User: How does a binder grip a site made of an acidic loop, a polar stretch of strand and the end of a helix, with few hydrophobic side chains on offer? The target is inorganic pyrophosphatase from a Flavobacteriales bacterium, and the design is a 70-residue minibinder.

Target sequence: MSSFSPYHLKLVDENFPYKIPAYIEVSKNSRFKYEWDDKLNTLVLDRILHSSVVYPYNYGFFPQTLCDDGDPLDVLVMCDGELLPGSVVFVRPICYMIMEDEKGQDEKVLAVVDKDPRLNEIETMNDIPKHIIHEITNFFETYKILEKDKWVKVGDWKNKEETLQLIRDSNETYKQNL

Starting binder: QEYTDDDLYKMYRVYRMTRFLFKLVKEAMESGSEHDIAKVAFNYARILKVAAGSEPAQELFRDRLAEFLQ

Predicted structure:
């Protein structure tokens, strides 16, 4: 019997890439980093954050995307609350940040939950309070500081059109690697 | 040697992409399937396209390939 894999969850959306599904791995306010394990067909605890920090927003990935390193494109999902790990929510992408770590460059998209009317007025990064951007930046620059030989440097934040193009490109890469 | 911002960006991408490529090569060697071989060819071409226009990125790719093949 074939099993569910969130890596391949179909992007059934009349408005791709403006509204797309995100698979949640880590709840807002959690220090427990779960990751989907396709061999075990379940979320597996990858690690518990070593310092006194928590994920500032819900965190997961976009199904049917593939980045340079062969992993799905990661996303932080803003909403007023903690989303259940293993759930799927539809989001509107807003911006993304470039970060570099000991394994090279990575991207993290910031998106808002589509079904929360409190977020309807957020369309671009200019609509997000700058301190939220600073908090996300600070979290990623520091969350691995107590881990041996690990480091993060956050670079530029990219606008909405660049984010949508990143999603299109990562979806195309996914399709070519089926 | 001074690298432009564009050179550094492409070199970082090439580094991550070659790690994925080498994983795909190992998988293709184990399976021998035409499907896995096609994935290798596609991703090799992607790296060439990303590195285009940056001699440092192209050199990084060649150096990484040489190291992997030893």

Reply: Polar groups give up water when they are buried, so a binder has to repay them with well-placed partners and a close fit. This one faces the site with its first two helices. All structures and outcomes described here are computed, and none is measured. Each variant is compared with the incumbent, the best design so far.

User: What does Tyr9Phe + Phe20Tyr do in the binder's first helix?

Reply: It is expected to reduce affinity, so the starting design stays. Phe9 sits more snugly against target Gln105, but Tyr20 loses the contact Phe20 makes with target Leu66, keeping only Asp69 and Gly70. That lost hydrophobic contact may be the cost, though the substitutions are not separated.

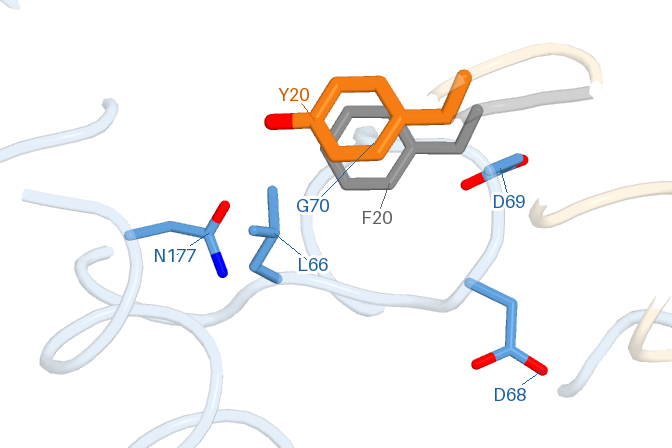
Phe20Tyr, with the old side chain gray, the new one orange, and target Leu66, Asp68, Asp69, Gly70 and Asn177 blue. In every panel, a dashed line is a polar contact in that particular model; some don't hold up in repeat predictions, and the text doesn't count them.

User: And Thr4Ser?

Reply: Affinity is expected to stay about the same, and the substitution is not kept. Neither side chain at this loop position holds a steady contact with the target. Elsewhere, binder His35 stops resting against target Leu178, with no evident penalty.

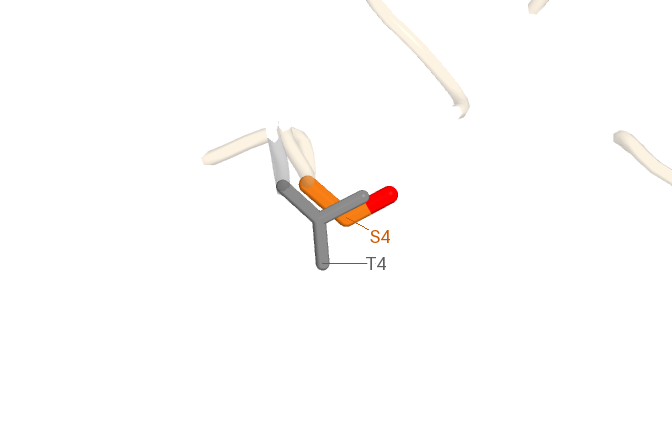
Thr4Ser, with no target residue near enough to draw.

User: What about Asp5Lys + Tyr12Gly, both in the first helix?

Reply: This pair is expected to enhance affinity and becomes the incumbent. Tyr12 hydrogen-bonds to target Glu100, whereas Gly12 makes a backbone-to-backbone hydrogen bond with target Gln105. Removing the ring may let the helix settle closer: binder Tyr9, Arg13 and Arg16 gain contacts with target Ile98, Gln105 and Lys103, respectively, although binder Arg19 loses a hydrogen bond. Position 5 has no steady partner before or after, but its contribution cannot be excluded.

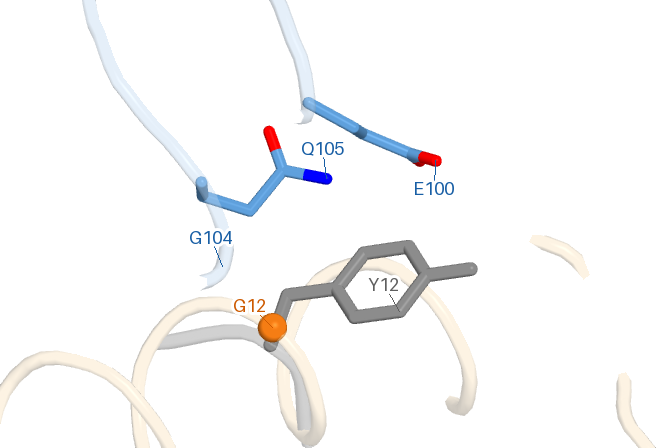
Tyr12Gly beside target Glu100, Gly104 and Gln105.

User: How does Met17Ala + Phe42Gln fare, with one substitution in each helix?

Reply: It is expected to reduce affinity and is dropped. Ala17 still touches target Asp68, but Gln42 only grazes target Gln176, where the phenyl ring lies against both Gln176 and Asn177. Lost nonpolar surface at either position could be responsible.

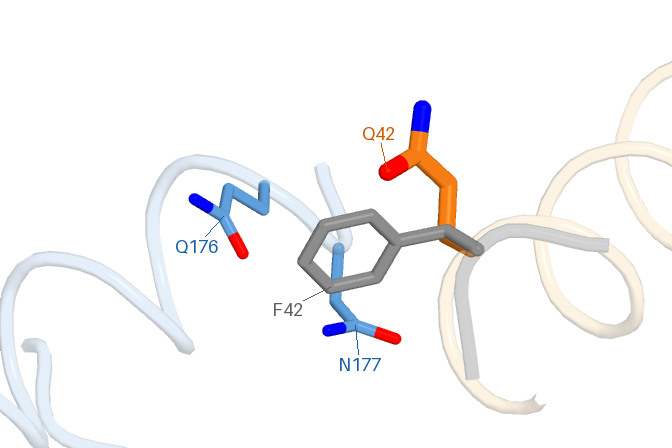
Phe42Gln beside target Gln176 and Asn177.

User: What if Phe20Tyr comes with a second-helix change, as Phe20Tyr + Lys39His?

Reply: Reduced affinity is expected, so the incumbent stands. His39 adds a hydrogen bond to target Asn177, which Lys39 simply leans on, yet Tyr20 again lets go of target Leu66. Seeing that loss twice casts suspicion on the tyrosine.

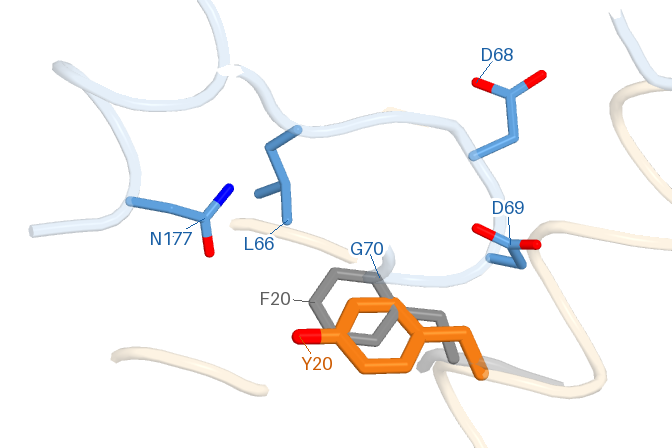
Phe20Tyr among target Leu66, Asp68, Asp69, Gly70 and Asn177.

User: What follows from Arg13Met + Met17Glu in the first helix?

Reply: The pair is expected to reduce affinity sharply and is discarded. No reliable binding arrangement emerges, so new contacts cannot be read. In the incumbent, Arg13 forms a salt bridge with target Asp68 and Met17 lies against the same residue. Removing a positive charge and adding a negative one there plausibly repels the acidic loop.

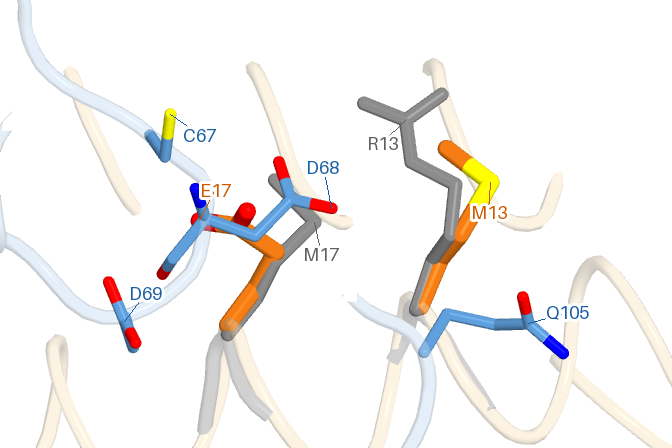
Arg13Met + Met17Glu laid onto the incumbent's pose, near target Cys67, Asp68, Asp69 and Gln105.

User: And Phe20Gln + Asn43His?

Reply: A large reduction in affinity is expected, and neither is kept. On the second helix, His43 preserves the hydrogen bond from Asn43 to target Asn177. Gln20 stays against target Asp69 and Gly70 but loses Leu66, suggesting that an amide is a poor stand-in for the ring, although the histidine may also cost something.

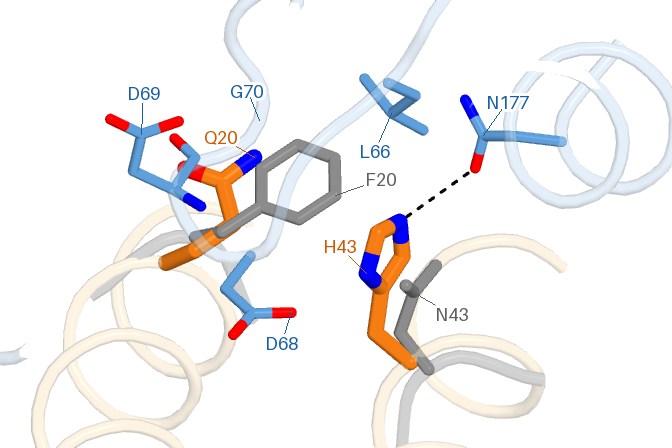
Phe20Gln + Asn43His with target Leu66, Asp68, Asp69, Gly70 and Asn177.

User: What does Phe20Trp do alone?

Reply: It is expected to enhance affinity, and this variant takes over as incumbent. The indole retains target Leu66, Asp69 and Gly70 and also reaches Asn177, so its broader face probably covers the patch better. Farther off, binder Lys5 gains a salt bridge with target Asp156, and binder Arg16 meets target Gly104. Here the credit belongs to a single substitution.

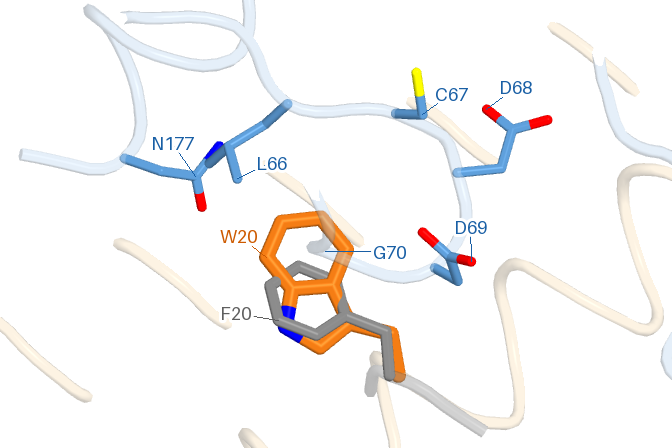
Phe20Trp with target Leu66, Cys67, Asp68, Asp69, Gly70 and Asn177.

User: How about Lys5Glu + Phe42Gln?

Reply: This is expected to reduce affinity, leaving the incumbent in place. The charge reversal at binder position 5 removes the salt bridge with target Asp156. Gln42 keeps contact with target Gln176 and adds a hydrogen bond, but such a bond may gain little over one to water. Either substitution could explain the decline.

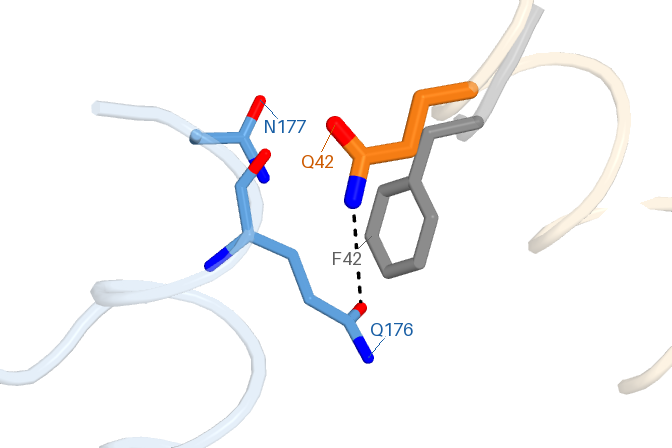
Phe42Gln next to target Gln176 and Asn177.

User: What happens with Arg16Thr + Phe42Leu?

Reply: The variant is expected to enhance affinity, and both substitutions are carried forward. On the first helix, Arg16 spreads widely and forms salt bridges with target Asp69 and Asp101. Thr16 gives those up, but still touches target Asp68 and Asp69 and hydrogen-bonds to the Gln105 backbone. Leu42 contacts target Asn177 as well as Gln176.

Elsewhere, binder Tyr15 meets target Gly104 and binder Arg19 regains its hydrogen bond to the target Lys103 backbone, while binder Lys5, Tyr9 and Gly12 lose contacts. With so much lost, the contacts alone do not explain the gain.

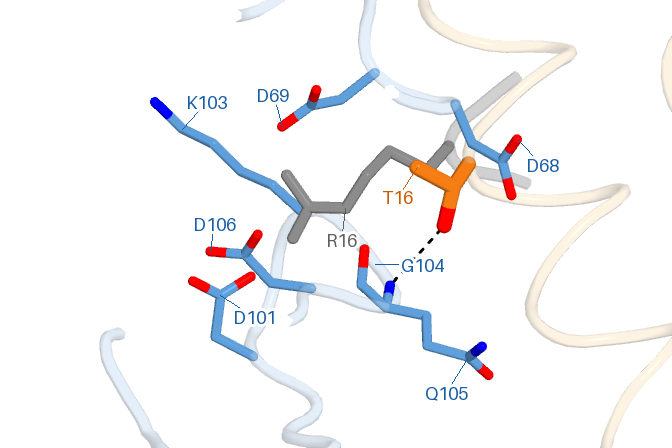
Arg16Thr with target Asp68, Asp69, Asp101 and Lys103 through Asp106.

User: And Thr16Arg + Trp20Leu?

Reply: That is expected to reduce affinity greatly, so Thr16 and Trp20 stay. Arg16 recovers its salt bridges, but those new Tyr15 and Arg19 contacts vanish, and binder Arg19 sits near the like charge of target Lys103. Leu20 loses target Leu66, which hints that hydrophobicity without sufficient reach is inadequate.

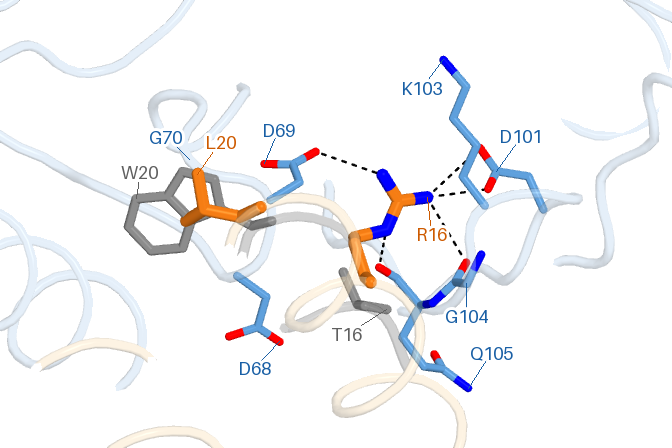
Thr16Arg + Trp20Leu with target Asp68, Asp69, Gly70, Asp101 and Lys103 through Gln105.

User: What about Lys39His + Arg46Asn in the second helix?

Reply: Expected affinity falls steeply, and the variant is set aside. His39 gains a hydrogen bond to the backbone of target Asn177, a residue Lys39 only brushes. Arg46, however, forms a salt bridge with target Asp68 and a hydrogen bond with Thr173, and the short, neutral Asn46 makes neither. That is the likelier cause.

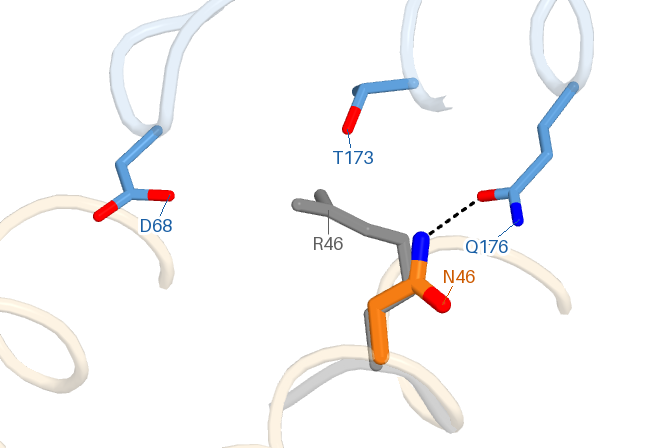
Arg46Asn with target Asp68, Thr173 and Gln176.

User: How does Thr16His + Met17Asp compare?

Reply: It is expected to reduce affinity severely and is not adopted. The binder cannot be placed with confidence, so the fate of these residues' contacts with the acidic loop is unknown. As with Glu17, a carboxylate beside target Asp68 is probably repelled, and the bulkier His16 may add crowding.

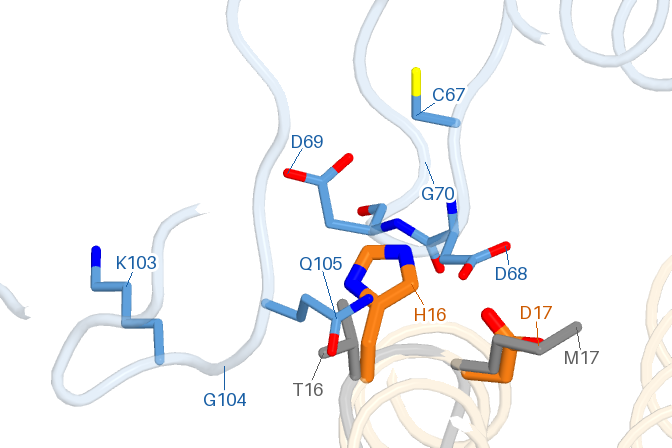
Thr16His + Met17Asp laid onto the incumbent's pose, near target Cys67 through Gly70 and Lys103 through Gln105.

User: What does Arg13Val + Tyr15Ser give?

Reply: Strongly reduced affinity is expected, and the incumbent holds. Val13 cannot replace the salt bridge to target Asp68, and Ser15 loses the tyrosine's contact with target Gly104. The first helix thus gives up holds on both the loop and the strand, and either loss could matter.

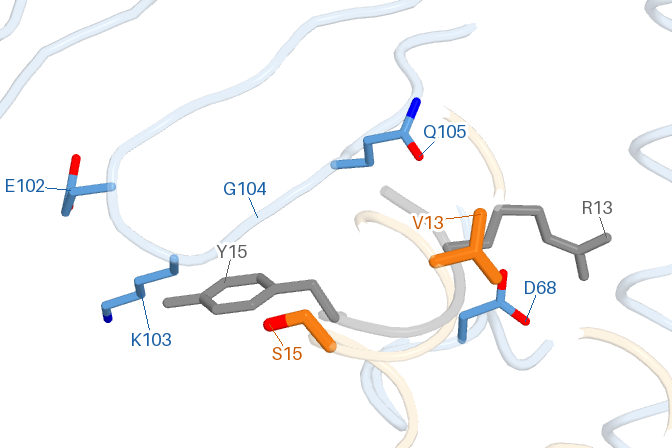
Arg13Val + Tyr15Ser with target Asp68 and Glu102 through Gln105.

User: And His35Arg + Leu42Ala, on the second helix?

Reply: The pair is expected to leave affinity essentially unchanged, so the incumbent remains. Arg35 settles against target Leu178, which His35 only skims, while Ala42 gives up most of the leucine's contact with target Gln176 and Asn177. Binder Trp20 also picks up target Thr173. The changes may cancel, or each may matter little.

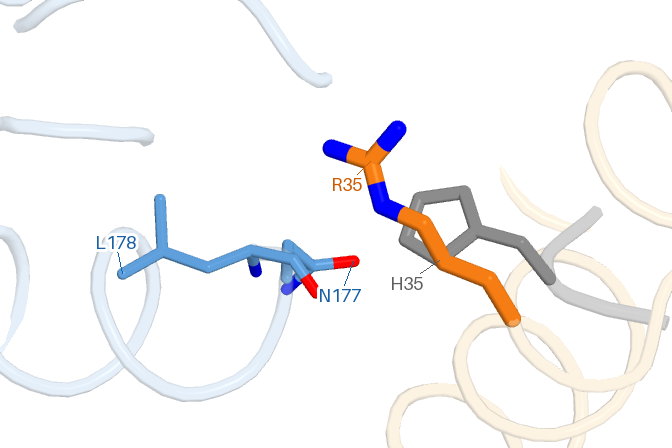
His35Arg beside target Asn177 and Leu178.

User: What is the effect of His35Phe + Lys39Thr?

Reply: It is expected to reduce affinity by a wide margin and is rejected. Phe35 makes fuller contact with target Leu178, and Thr39, like the lysine, hardly reaches target Asn177. These contacts do not account for the drop.

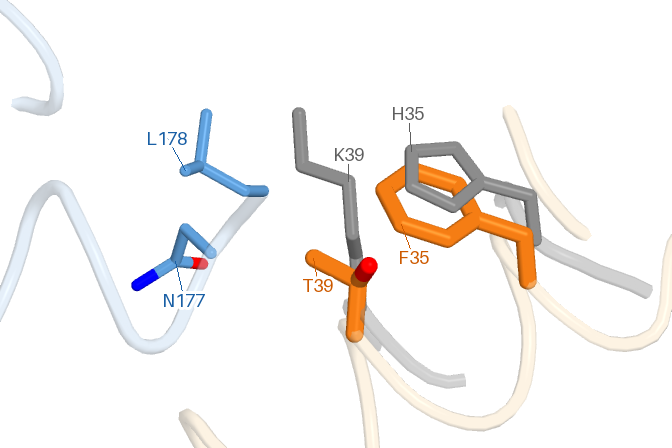
His35Phe + Lys39Thr beside target Asn177 and Leu178.

User: How does His35Met + Asn43Arg fare?

Reply: This variant is expected to reduce affinity greatly and is not kept. Met35 remains marginal at target Leu178, and Arg43 loses the hydrogen bond to target Asn177. Binder Arg46 also loses its salt bridge with target Asp68 and its hydrogen bond to Thr173, perhaps because a second long cation one helical turn away displaces it.

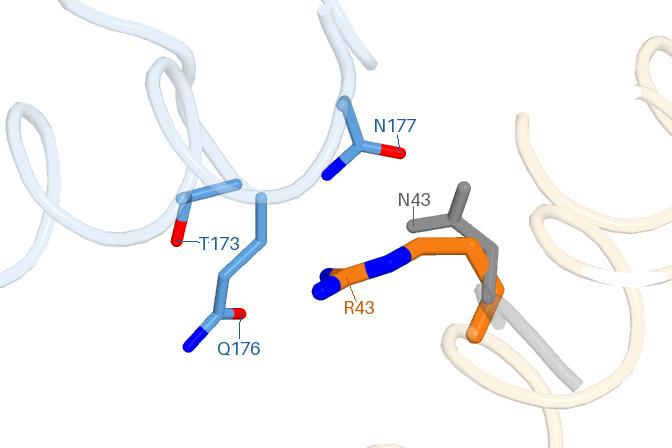
Asn43Arg with target Thr173, Gln176 and Asn177.

User: Which design comes out best overall?

Reply: The one carrying Asp5Lys + Tyr12Gly + Arg16Thr + Phe20Trp + Phe42Leu. Together these are expected to enhance affinity greatly over the start, and the interface is predicted with confidence.

Final binder: QEYTKDDLYKMGRVYTMTRWLFKLVKEAMESGSEHDIAKVALNYARILKVAAGSEPAQELFRDRLAEFLQ

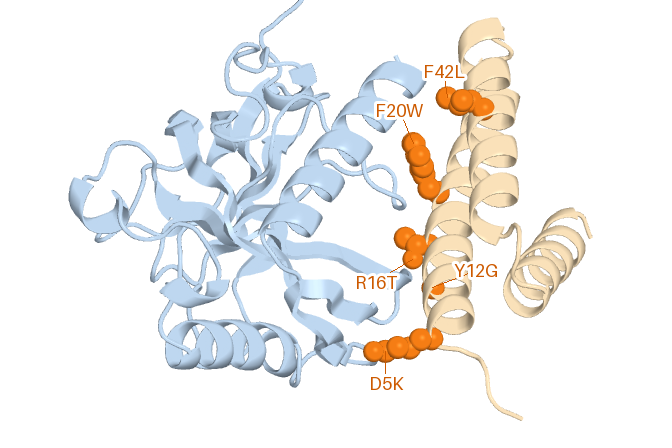
The whole final complex, with the target pale blue, the binder pale orange and the side chains that differ from the start as orange spheres.

User: So what does this target want from a binder?

Reply: The predictions favor flanking target Asp68 with binder Arg13 and Arg46, with an uncharged Met17 alongside. At binder position 20 they favor a large aromatic that reaches target Leu66, and tryptophan there is the only gain traced to a single substitution. Binder Tyr15, a compact Thr16 and Arg19 engage the target strand from Lys103 to Gln105. At the target's terminal helix, binder Asn43 supplies a short hydrogen-bonding side chain and Leu42 a nonpolar one, though alanine at 42 is tolerated alongside Arg35.

The cautions come from paired substitutions, so they are less certain. On the binder, the predictions disfavor acids at 17, removing the arginine at 13 or 46, glutamine at 42, larger residues at 43, and tyrosine, glutamine or leucine at 20. Every variant replacing Lys39 also fares worse, despite its sparse contacts. Extra hydrogen bonds or salt bridges do not by themselves promise higher predicted affinity, so the favored course is to preserve the contacts around target Asp68 and Leu66 first.